# A nanobody against a bacterial receiver domain

The target was a bacterial protein containing a response regulator receiver domain. Its site was a mostly helical patch, with a short loop running through it and a strand along one edge.

Target sequence: MPIRQKIVAVVDDDRSMLKAIERLLGARGFRVEVSLSAEAFLASGASEYADCLLLDIQLGQMSGLELRRQLAKCGCTIPVIFITAVDAESTRQEALKAGCAGFLRKPFPSHLLFAAIQKALG

Starting nanobody: QVQLQESGGGLVQAGGSLRLSCTTSGFTYSIDISSWFRQAPGEEREFVGRILSVNGETRYADSVKGRFTISRDNAKNTFYLQMNSLKTEDTAVYYCAALVIKIIERYWGQGTQVTVSS

Here is the predicted structure of the unmutated complex.
């Protein structure tokens, strides 16, 4: 069976961050699909086919933690890597309790992002 | 109660065509995303394609692009997978799925077997 190009969905309300991640992962051969909000991500249908989700915790209306919990309730099995500038231990504990394949604080070096994605993809 | 029912599976020769149907019932909220998945023996379930209710936009897995088409008939509460130029590697159990974004709930059909013989 041929190896398919992996699709990484990225949800972050910062356009500059989305562009940076898109360039970084695109250079590594990933197909990247970006959304500015949890709602836009759901409406795109990417939850049906993405191989991995990079998810900012601090989003506008629906937080990334709430999106993760709702994806779990609907049986979506996409591995989730949280990315965030938030430096509160309670937020980290909530992310771990919700279940995640990784957790990265902004700013992060690119090799940590690649490692987290490779671990999430298995 | 919510139900999705696939139909149209069967045995077909390579190069042939088959049309699957997914009839939906019991939904209290509008379906936002209608999808097809498949699972071959010993493999994980894989995405085949989806259609968005809001604008009819479709997306397909690379392995079926150009050969498979998803469509919808709202009057019949049914969506379809038209499969053309079938290959033996398309042999799988095909599942339809529906996502209701308002409550973030996904529903699955029971599956229908498609077997493509050489």
């Amino acid at each position: 069976m041929p190896i398919r190009q992996k699709i990484v969905a990225v949800v972050d309300d910062d356009r500059s961050m989305l562009k940076a991640i898109e360039r970084l992962l695109g250079a590594r051969g990933f197909r990247v699909e970006v959304s500015l909000s949890a709602e836009a991500f759901l409406a795109s249908g990417a939850s049906e086919y993405a191989d991995c989700l990079l998810l900012d915790i601090q989003l506008g209306q629906m937080s990334g933690l709430e999106l993760r919990r709702q994806l779990a309730k609907c049986g979506c099995t996409i591995p989730v890597i949280f990315i965030t500038a938030v430096d509160a231990e309670s937020t980290r504990q909530e992310a771990l309790k919700a279940g995640c394949a990784g957790f990265l604080r902004k700013p992060f070096p690119s090799h940590l992002l690649f490692a987290a994605i490779q671990k999430a993809l298995g | 109660q919510v139900q999705l029912q696939e139909s149209g599976g069967g045995l077909v020769q390579a190069g042939g065509s088959l049309r699957l149907s997914c009839t939906t019932s019991g939904f209290t909220y509008s379906i936002d995303i209608s999808s097809w998945f498949r699972q071959a023996p010993g493999e994980e379930r894989e995405f085949v394609g989806r259609i968005l209710s809001v604008n009819g936009e479709t997306r397909y897995a690379d392995s079926v692009k150009g050969r498979f088409t998803i469509s919808r008939d709202n009057a019949k509460n049914t969506f379809y997978l038209q499969m053309n130029s079938l290959k033996t590697e398309d042999t799988a159990v095909y599942y339809c799925a529906a996502l209701v974004i308002k409550i973030i709930e996904r529903y699955w059909g029971q599956g229908t077997q498609v077997t493509v013989s050489s």

The structures were computer models, and every effect on binding was predicted from them rather than measured. Residues are numbered sequentially along each chain, not by an antibody scheme.

In the starting complex, target E48 took a hydrogen bond from binder S35 and a salt bridge from binder R106, with the framework's F37 and F47 against it. In CDR2, R50 and L52 met target S44, while R59 reached target E33 and Y49. Framework D62 paired with target R31. In CDR3, I101 lay on target L42 and A43, and I104 on target L42 and Q70. Each trial was made from, and compared with, the best design so far, called the baseline.

## CDR3 and the outer part of CDR1

Trial 1 made L99F in CDR3, where the leucine only grazed target S47 and E48. The substitution was predicted to enhance affinity, and it entered the baseline. F99 rested against target L42, while binder I101 lost its contact there. The larger ring probably reached a nonpolar surface that leucine could not cover well.

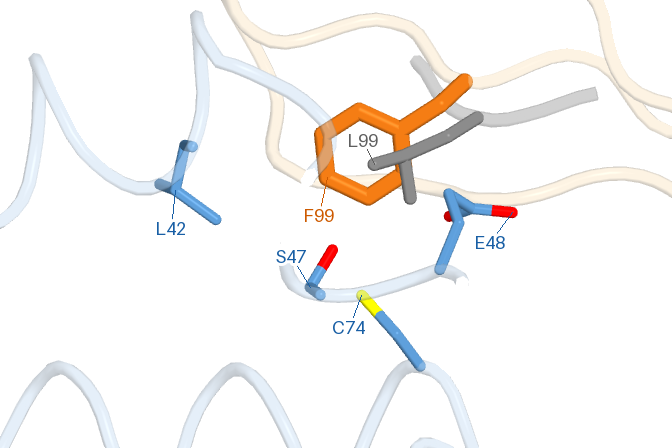
L99F, with the old side chain in gray, the new one in orange, and target L42, S47, E48 and C74 in blue. The close-ups each come from a single predicted structure, whose polar contacts are dashed; the text follows the consensus of the predictions, so the two can differ.

Trial 2 made Y29S in CDR1, replacing a tyrosine that had no lasting contact with the target. For Y29S, predicted binding was steady, and the baseline stayed as it was. The serine made no regular contact either. The starting salt bridge between binder D62 and target R31 reappeared, without evident benefit.

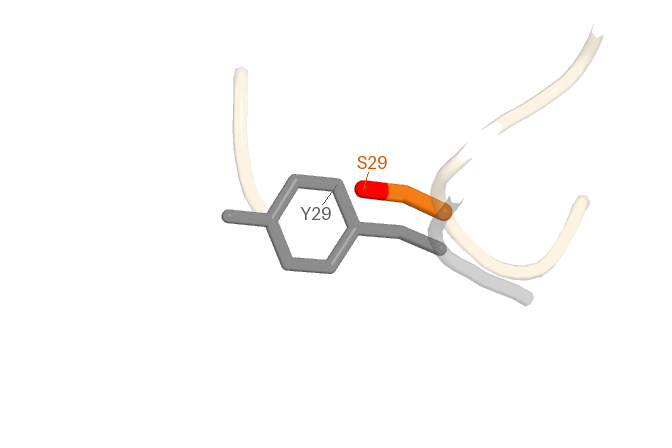
Y29S, with no target residue near enough to be drawn.

## The polar contacts around target S44 and E48

Trial 3 combined R50S+R59S+E105D. Binder R50 had hydrogen bonded to the backbone of target S44. Binder R59 had paired with target E33 and lain on Y49, close to the like charge of target R31, while binder E105 had just brushed target C74. The computed outcome was a large loss of binding, and the set was dropped. The nanobody could no longer be placed reliably. Removing two long, interacting arginines seemed the likeliest cause, but the three effects could not be separated.

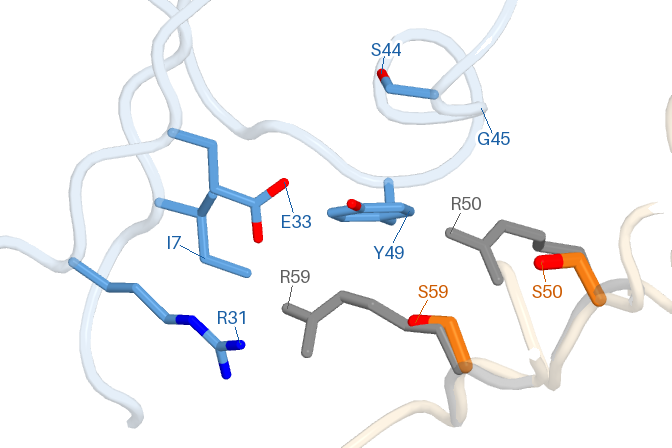
R59S and R50S laid onto the earlier design's pose, with target R31, E33, S44 and Y49.

Trial 4 made R106S, at the CDR3 arginine that formed a salt bridge with target E48. The substitution was predicted to reduce affinity greatly and was not kept. No convincing arrangement of the complex emerged. A carboxylate partly covered by aromatic rings benefits from a nearby positive charge, and serine presumably left E48 without one.

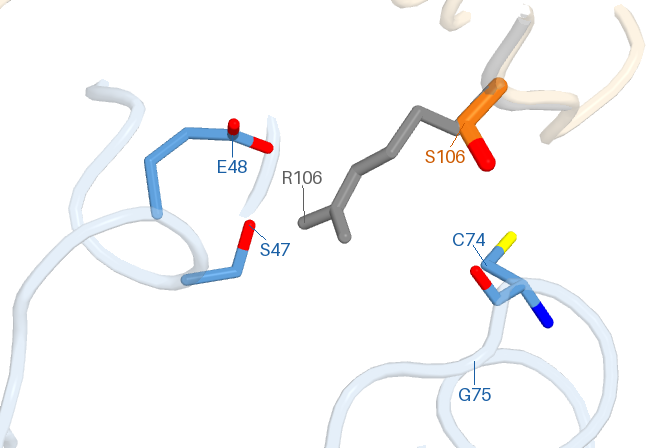
R106S superimposed on the earlier design's pose, with target S47, E48, C74 and G75.

Trial 5 made S35K, at the CDR1 serine that hydrogen bonded to the same glutamate. For S35K, modelled binding was much lower, so the serine stayed. The binding geometry became uncertain. Although lysine complements E48 in charge, it was probably too long for a place where a small hydroxyl already reached its partner.

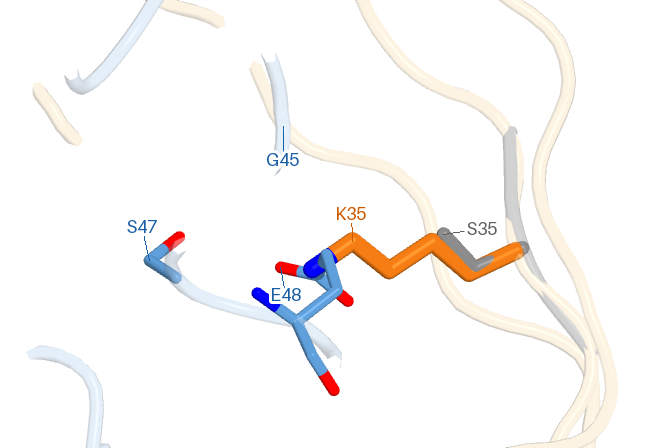
S35K laid onto the earlier design's pose, with target G45, S47 and E48.

Trial 6 made R106I, again replacing the arginine paired with target E48. The predicted outcome was a large loss of binding, and R106 was retained. Here too the complex had no dependable orientation. With a small polar residue and a bulkier nonpolar one faring alike, the position seemed to need arginine's charge, its reach or both.

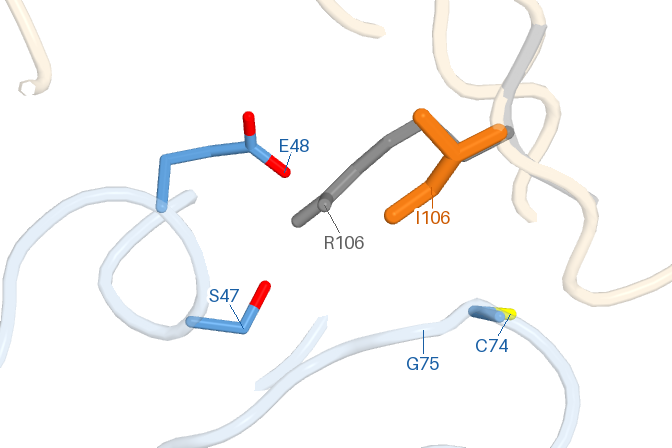
R106I placed on the earlier design's pose, with target S47, E48, C74 and G75.

## The edges of CDR3 and CDR2

Trial 7 made E105I, where the binder's glutamate skimmed target C74. The substitution was predicted to be neutral for affinity and was not carried forward. Isoleucine touched C74 just as lightly, and binder I101 regained contact with target L42. Position 105 apparently lay too far toward the rim for its chemistry to matter much.

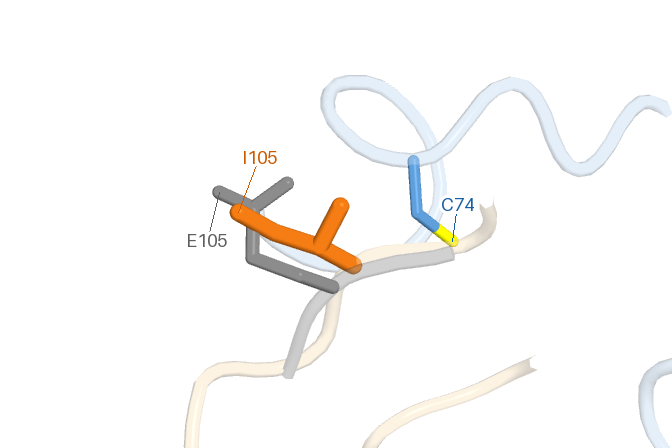
E105I beside target C74.

Trial 8 made V54A in CDR2, at a valine with no persistent target contact. For V54A, computed binding was higher, and this became the baseline. The alanine did not engage the target either, but binder L52 settled against target S44, and binder I101 against target L42. An indirect adjustment of the loops was possible, though nothing at position 54 itself explained the gain.

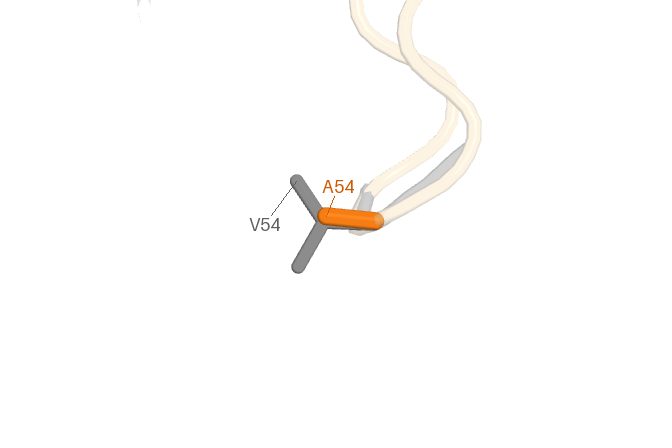
V54A, with no target residue within drawing distance.

## CDR1 and CDR3 over target L42 to G45

Trial 9 combined D32N+I33T+F99L. In the binder, D32 had made no regular contact, I33 had lain against target G45, and F99 had covered target L42. The predicted outcome was a loss of binding, and the baseline stood. Only glancing contacts remained at these positions: N32 with target L42 and A43, T33 with G45 and E48, and L99 with S47 and E48. Binder S35 also lost its hydrogen bond to E48. Looser nonpolar packing was a plausible cause, in line with trial 1, but no single mutation could be blamed.

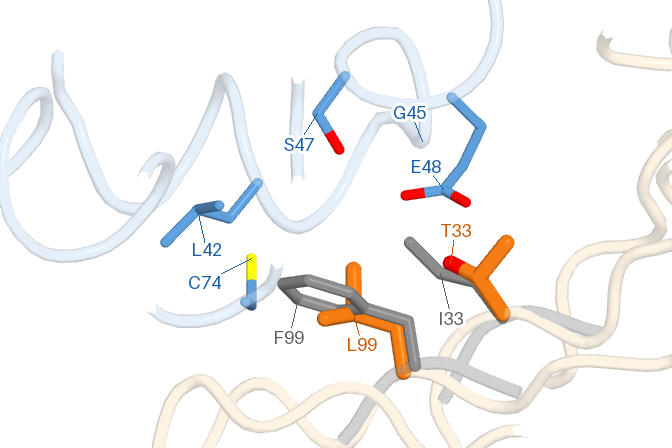
F99L and I33T, with target L42, G45, S47 and E48.

Trial 10 combined I33V+I101V+I103P. Binder I33 had rested on target G45 and binder I101 on target L42 and A43, while binder I103 had scarcely reached target Q70. Together the substitutions were predicted to enhance affinity greatly, and all three joined the baseline. Both valines kept the isoleucines' partners, and P103 had no stable contact. Shorter side chains may have let the surfaces sit closer, and proline may have stiffened CDR3 in a useful shape. The contacts alone explained neither the size of the gain nor which mutation supplied it.

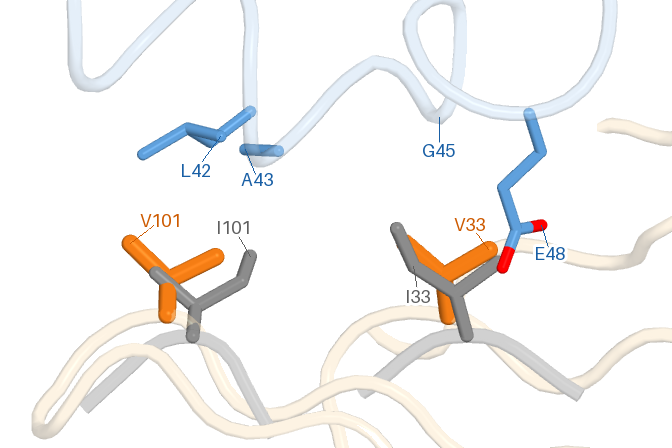
I33V and I101V, with target L42, A43, G45 and E48.

Trial 11 combined V33I+F99L+P103I, restoring three starting residues. Binder V33 had lain on target G45 and binder F99 on target L42, while P103 had no regular partner. For this set, predicted binding was much lower, and it was discarded. I33 still met G45, L99 only brushed target L42, S47 and E48, and I103 found no steady partner. The binder also lost the S35 hydrogen bond to target E48 and the L52 contact with target S44. A new salt bridge from binder E105 to target K73 evidently did not compensate, and V101, still present, was not enough to preserve the earlier gains.

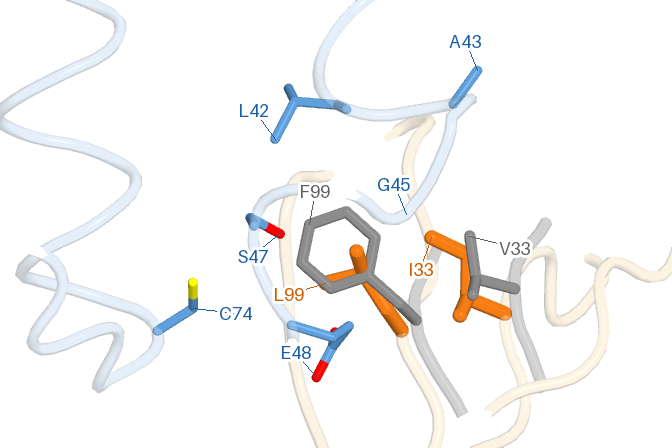
V33I and F99L, with target L42, G45, S47 and E48.

## The contacts at target Y49 and L42

Trial 12 made R59Q, at the CDR2 arginine that lay on target Y49 and paired with target E33 near target R31. The modelled outcome was no real change in binding, so R59 stayed. Glutamine kept the Y49 contact and hydrogen bonded to R31. Losing the salt bridge was probably offset by this new bond and by relief of the repulsion between arginines.

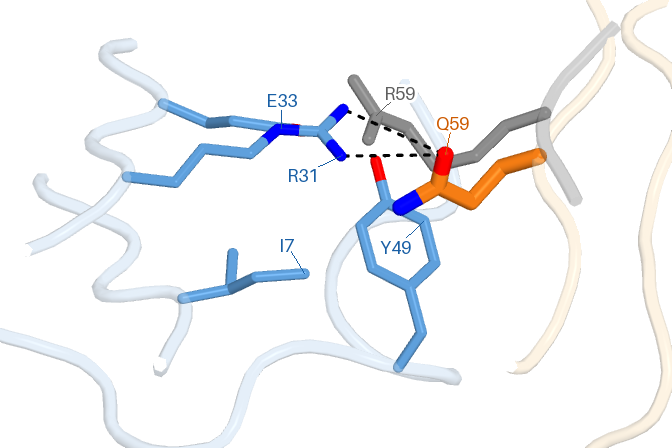
R59Q, with target I7, R31, E33 and Y49.

Trial 13 made F99Y, adding a hydroxyl to the binder ring that covered target L42. The substitution was predicted to reduce affinity sharply and was rejected. Tyrosine still lay against L42, so the contacts gave no explanation. One possibility was that the hydroxyl entered a tight, nonpolar space, shedding its water without finding a hydrogen bond in return.

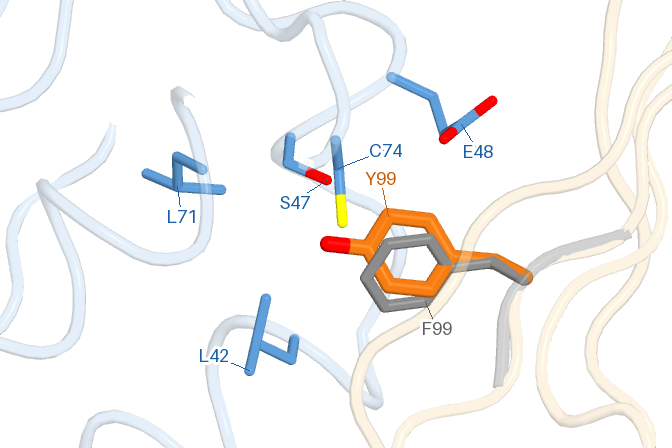
F99Y, with target L42, S47, E48, L71 and C74.

Trial 14 made R59I, again replacing the arginine beside target R31, E33 and Y49. For R59I, computed binding held steady, and the baseline was unchanged. Isoleucine retained only the packing against Y49. This supported the idea that arginine's attraction to E33 and repulsion from R31 roughly cancelled.

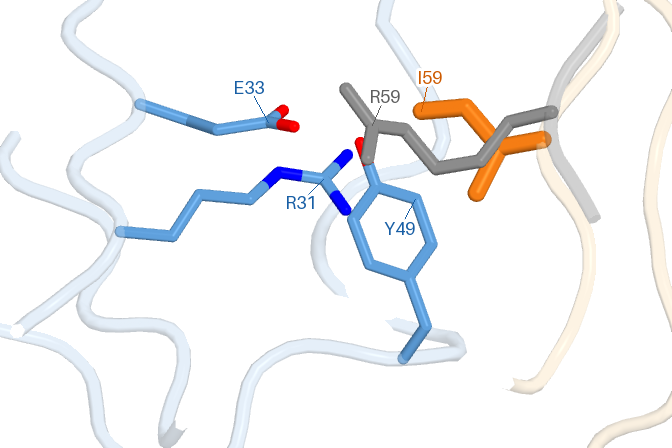
R59I, with target R31, E33 and Y49.

## The periphery of CDR1 and CDR2

Trial 15 made S30P in CDR1, where the serine had no consistent target contact. The predicted outcome was no real change in binding, and the mutation was not adopted. Proline likewise stayed out of the interface, and the loop appeared to tolerate its restricted backbone without profiting from it.

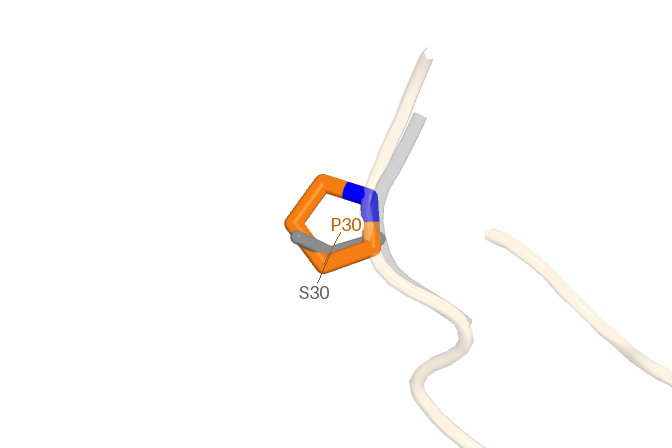
S30P, with no target residue close enough to show.

Trial 16 made A54V, reversing trial 8 at a binder alanine with no steady partner on the target. The substitution was predicted to be neutral for affinity, and A54 remained. Valine made no lasting contact either. Alanine's earlier advantage may have depended on the residues then present elsewhere, or may have reflected variation between predictions.

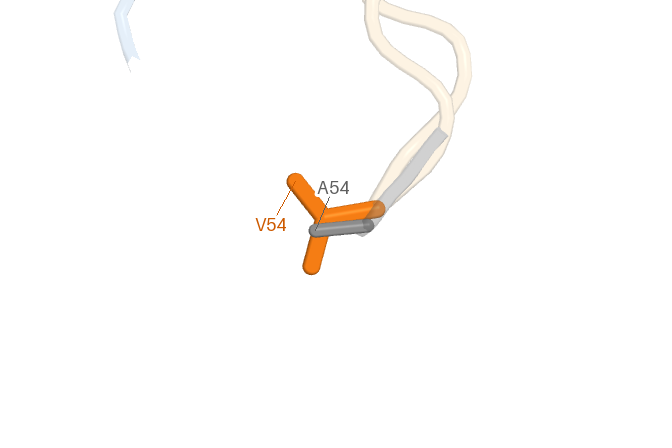
A54V, with no target residue near enough to appear.

## From target G45 to the strand

Trial 17 combined V33E+R50N+R59Q. Binder V33 had rested on target G45, binder R50 had bonded to the backbone of target S44, and binder R59 had met target E33 and Y49. For this combination, modelled binding was far lower, and it was set aside. The complex had no well-defined arrangement. Since R59Q alone had been neutral, suspicion fell on the other two mutations. A glutamate at binder position 33 would bring negative charge near target E48, and asparagine might fall short of S44.

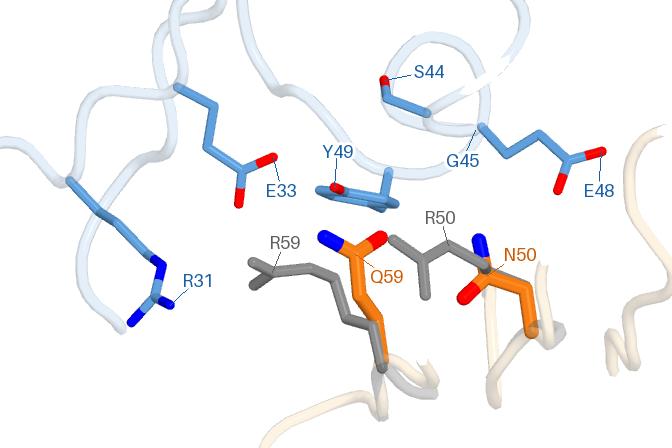
R59Q and R50N laid onto the earlier design's pose, with target R31, E33, S44, E48 and Y49.

Trial 18 made R59W, at the arginine lying on target Y49 near target R31 and E33. The computed outcome was a loss of binding, so arginine was kept. Tryptophan pressed against target I7, R31 and Y49. Glutamine and isoleucine had also given up the salt bridge, at no apparent cost, so the likelier problem was fitting a large, rigid ring here. Touching more of the target did not mean fitting it better.

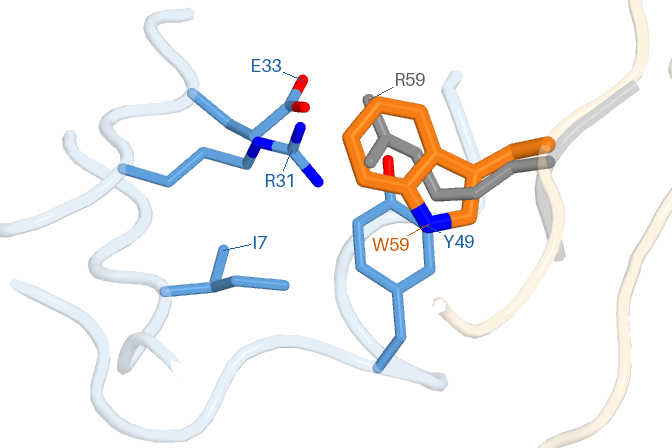
R59W, with target I7, R31, E33 and Y49.

Trial 19 made V33K, at the binder valine that sat against target G45. The substitution was predicted to reduce affinity greatly, and valine was retained. The nanobody's position on the target became unreliable. Glycine allows a partner to approach the backbone closely, and that probably left neither room nor water for a long, charged side chain.

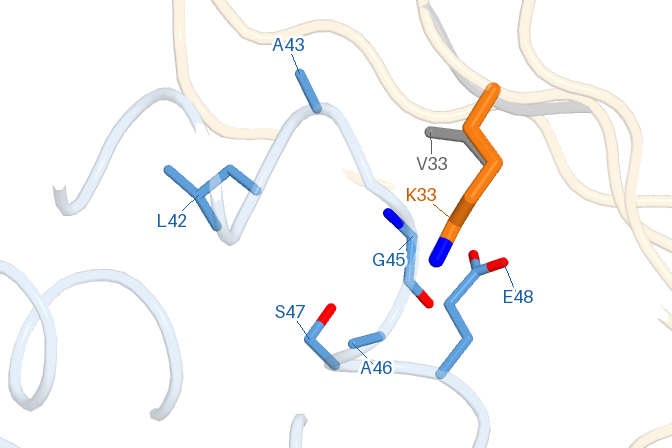
V33K superimposed on the earlier design's pose, with target L42, A43, G45 and E48.

## The interface as a whole

The best design was the one from trial 10, carrying I33V+V54A+L99F+I101V+I103P. It was predicted to bind far better than the starting nanobody, and its interface was modelled with confidence.

Final nanobody: QVQLQESGGGLVQAGGSLRLSCTTSGFTYSIDVSSWFRQAPGEEREFVGRILSANGETRYADSVKGRFTISRDNAKNTFYLQMNSLKTEDTAVYYCAAFVVKPIERYWGQGTQVTVSS

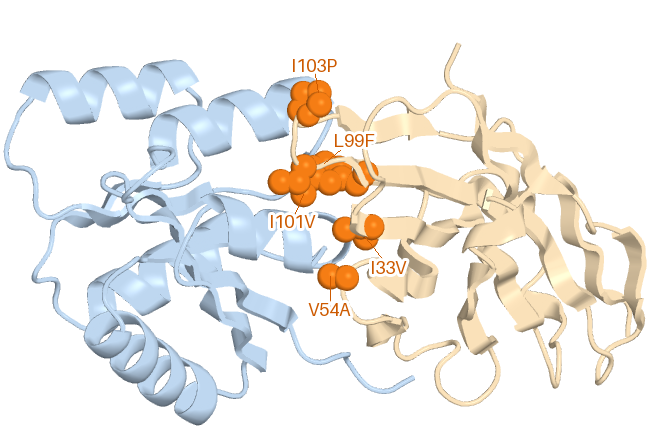
The whole final complex, with the target in pale blue, the binder in pale orange, and side chains that differ from the start as orange spheres.

The predictions favored a close nonpolar fit over target L42, A43 and G45. Binder position 99 did best with phenylalanine, ahead of both leucine and tyrosine. V101 and I104 joined it on L42, with I104 also meeting target M62 and Q70. Valines at binder positions 33 and 101 and proline at 103 were favored as a group, their separate shares unknown.

Around target E48, the favored design kept the small hydrogen bond donor S35 and the framework rings F37 and F47. Arginine was strongly preferred at binder position 106 when tested, although its salt bridge was not among the final model's contacts. Binder R50 and L52 held target S44, and both combinations that removed R50 fared badly. Binder position 59 seemed to need only a side chain that could lie on target Y49, with arginine, glutamine and isoleucine serving about equally. Single mutations at binder positions 29, 30 and 105 made little difference, and the benefit of alanine at 54 was inconsistent.

For predicted binding, the things to avoid in the binder were a charged side chain at 33, lysine at 35, a hydroxyl on the ring at 99, tryptophan at 59, and loss of the arginine at 106 and probably the one at 50.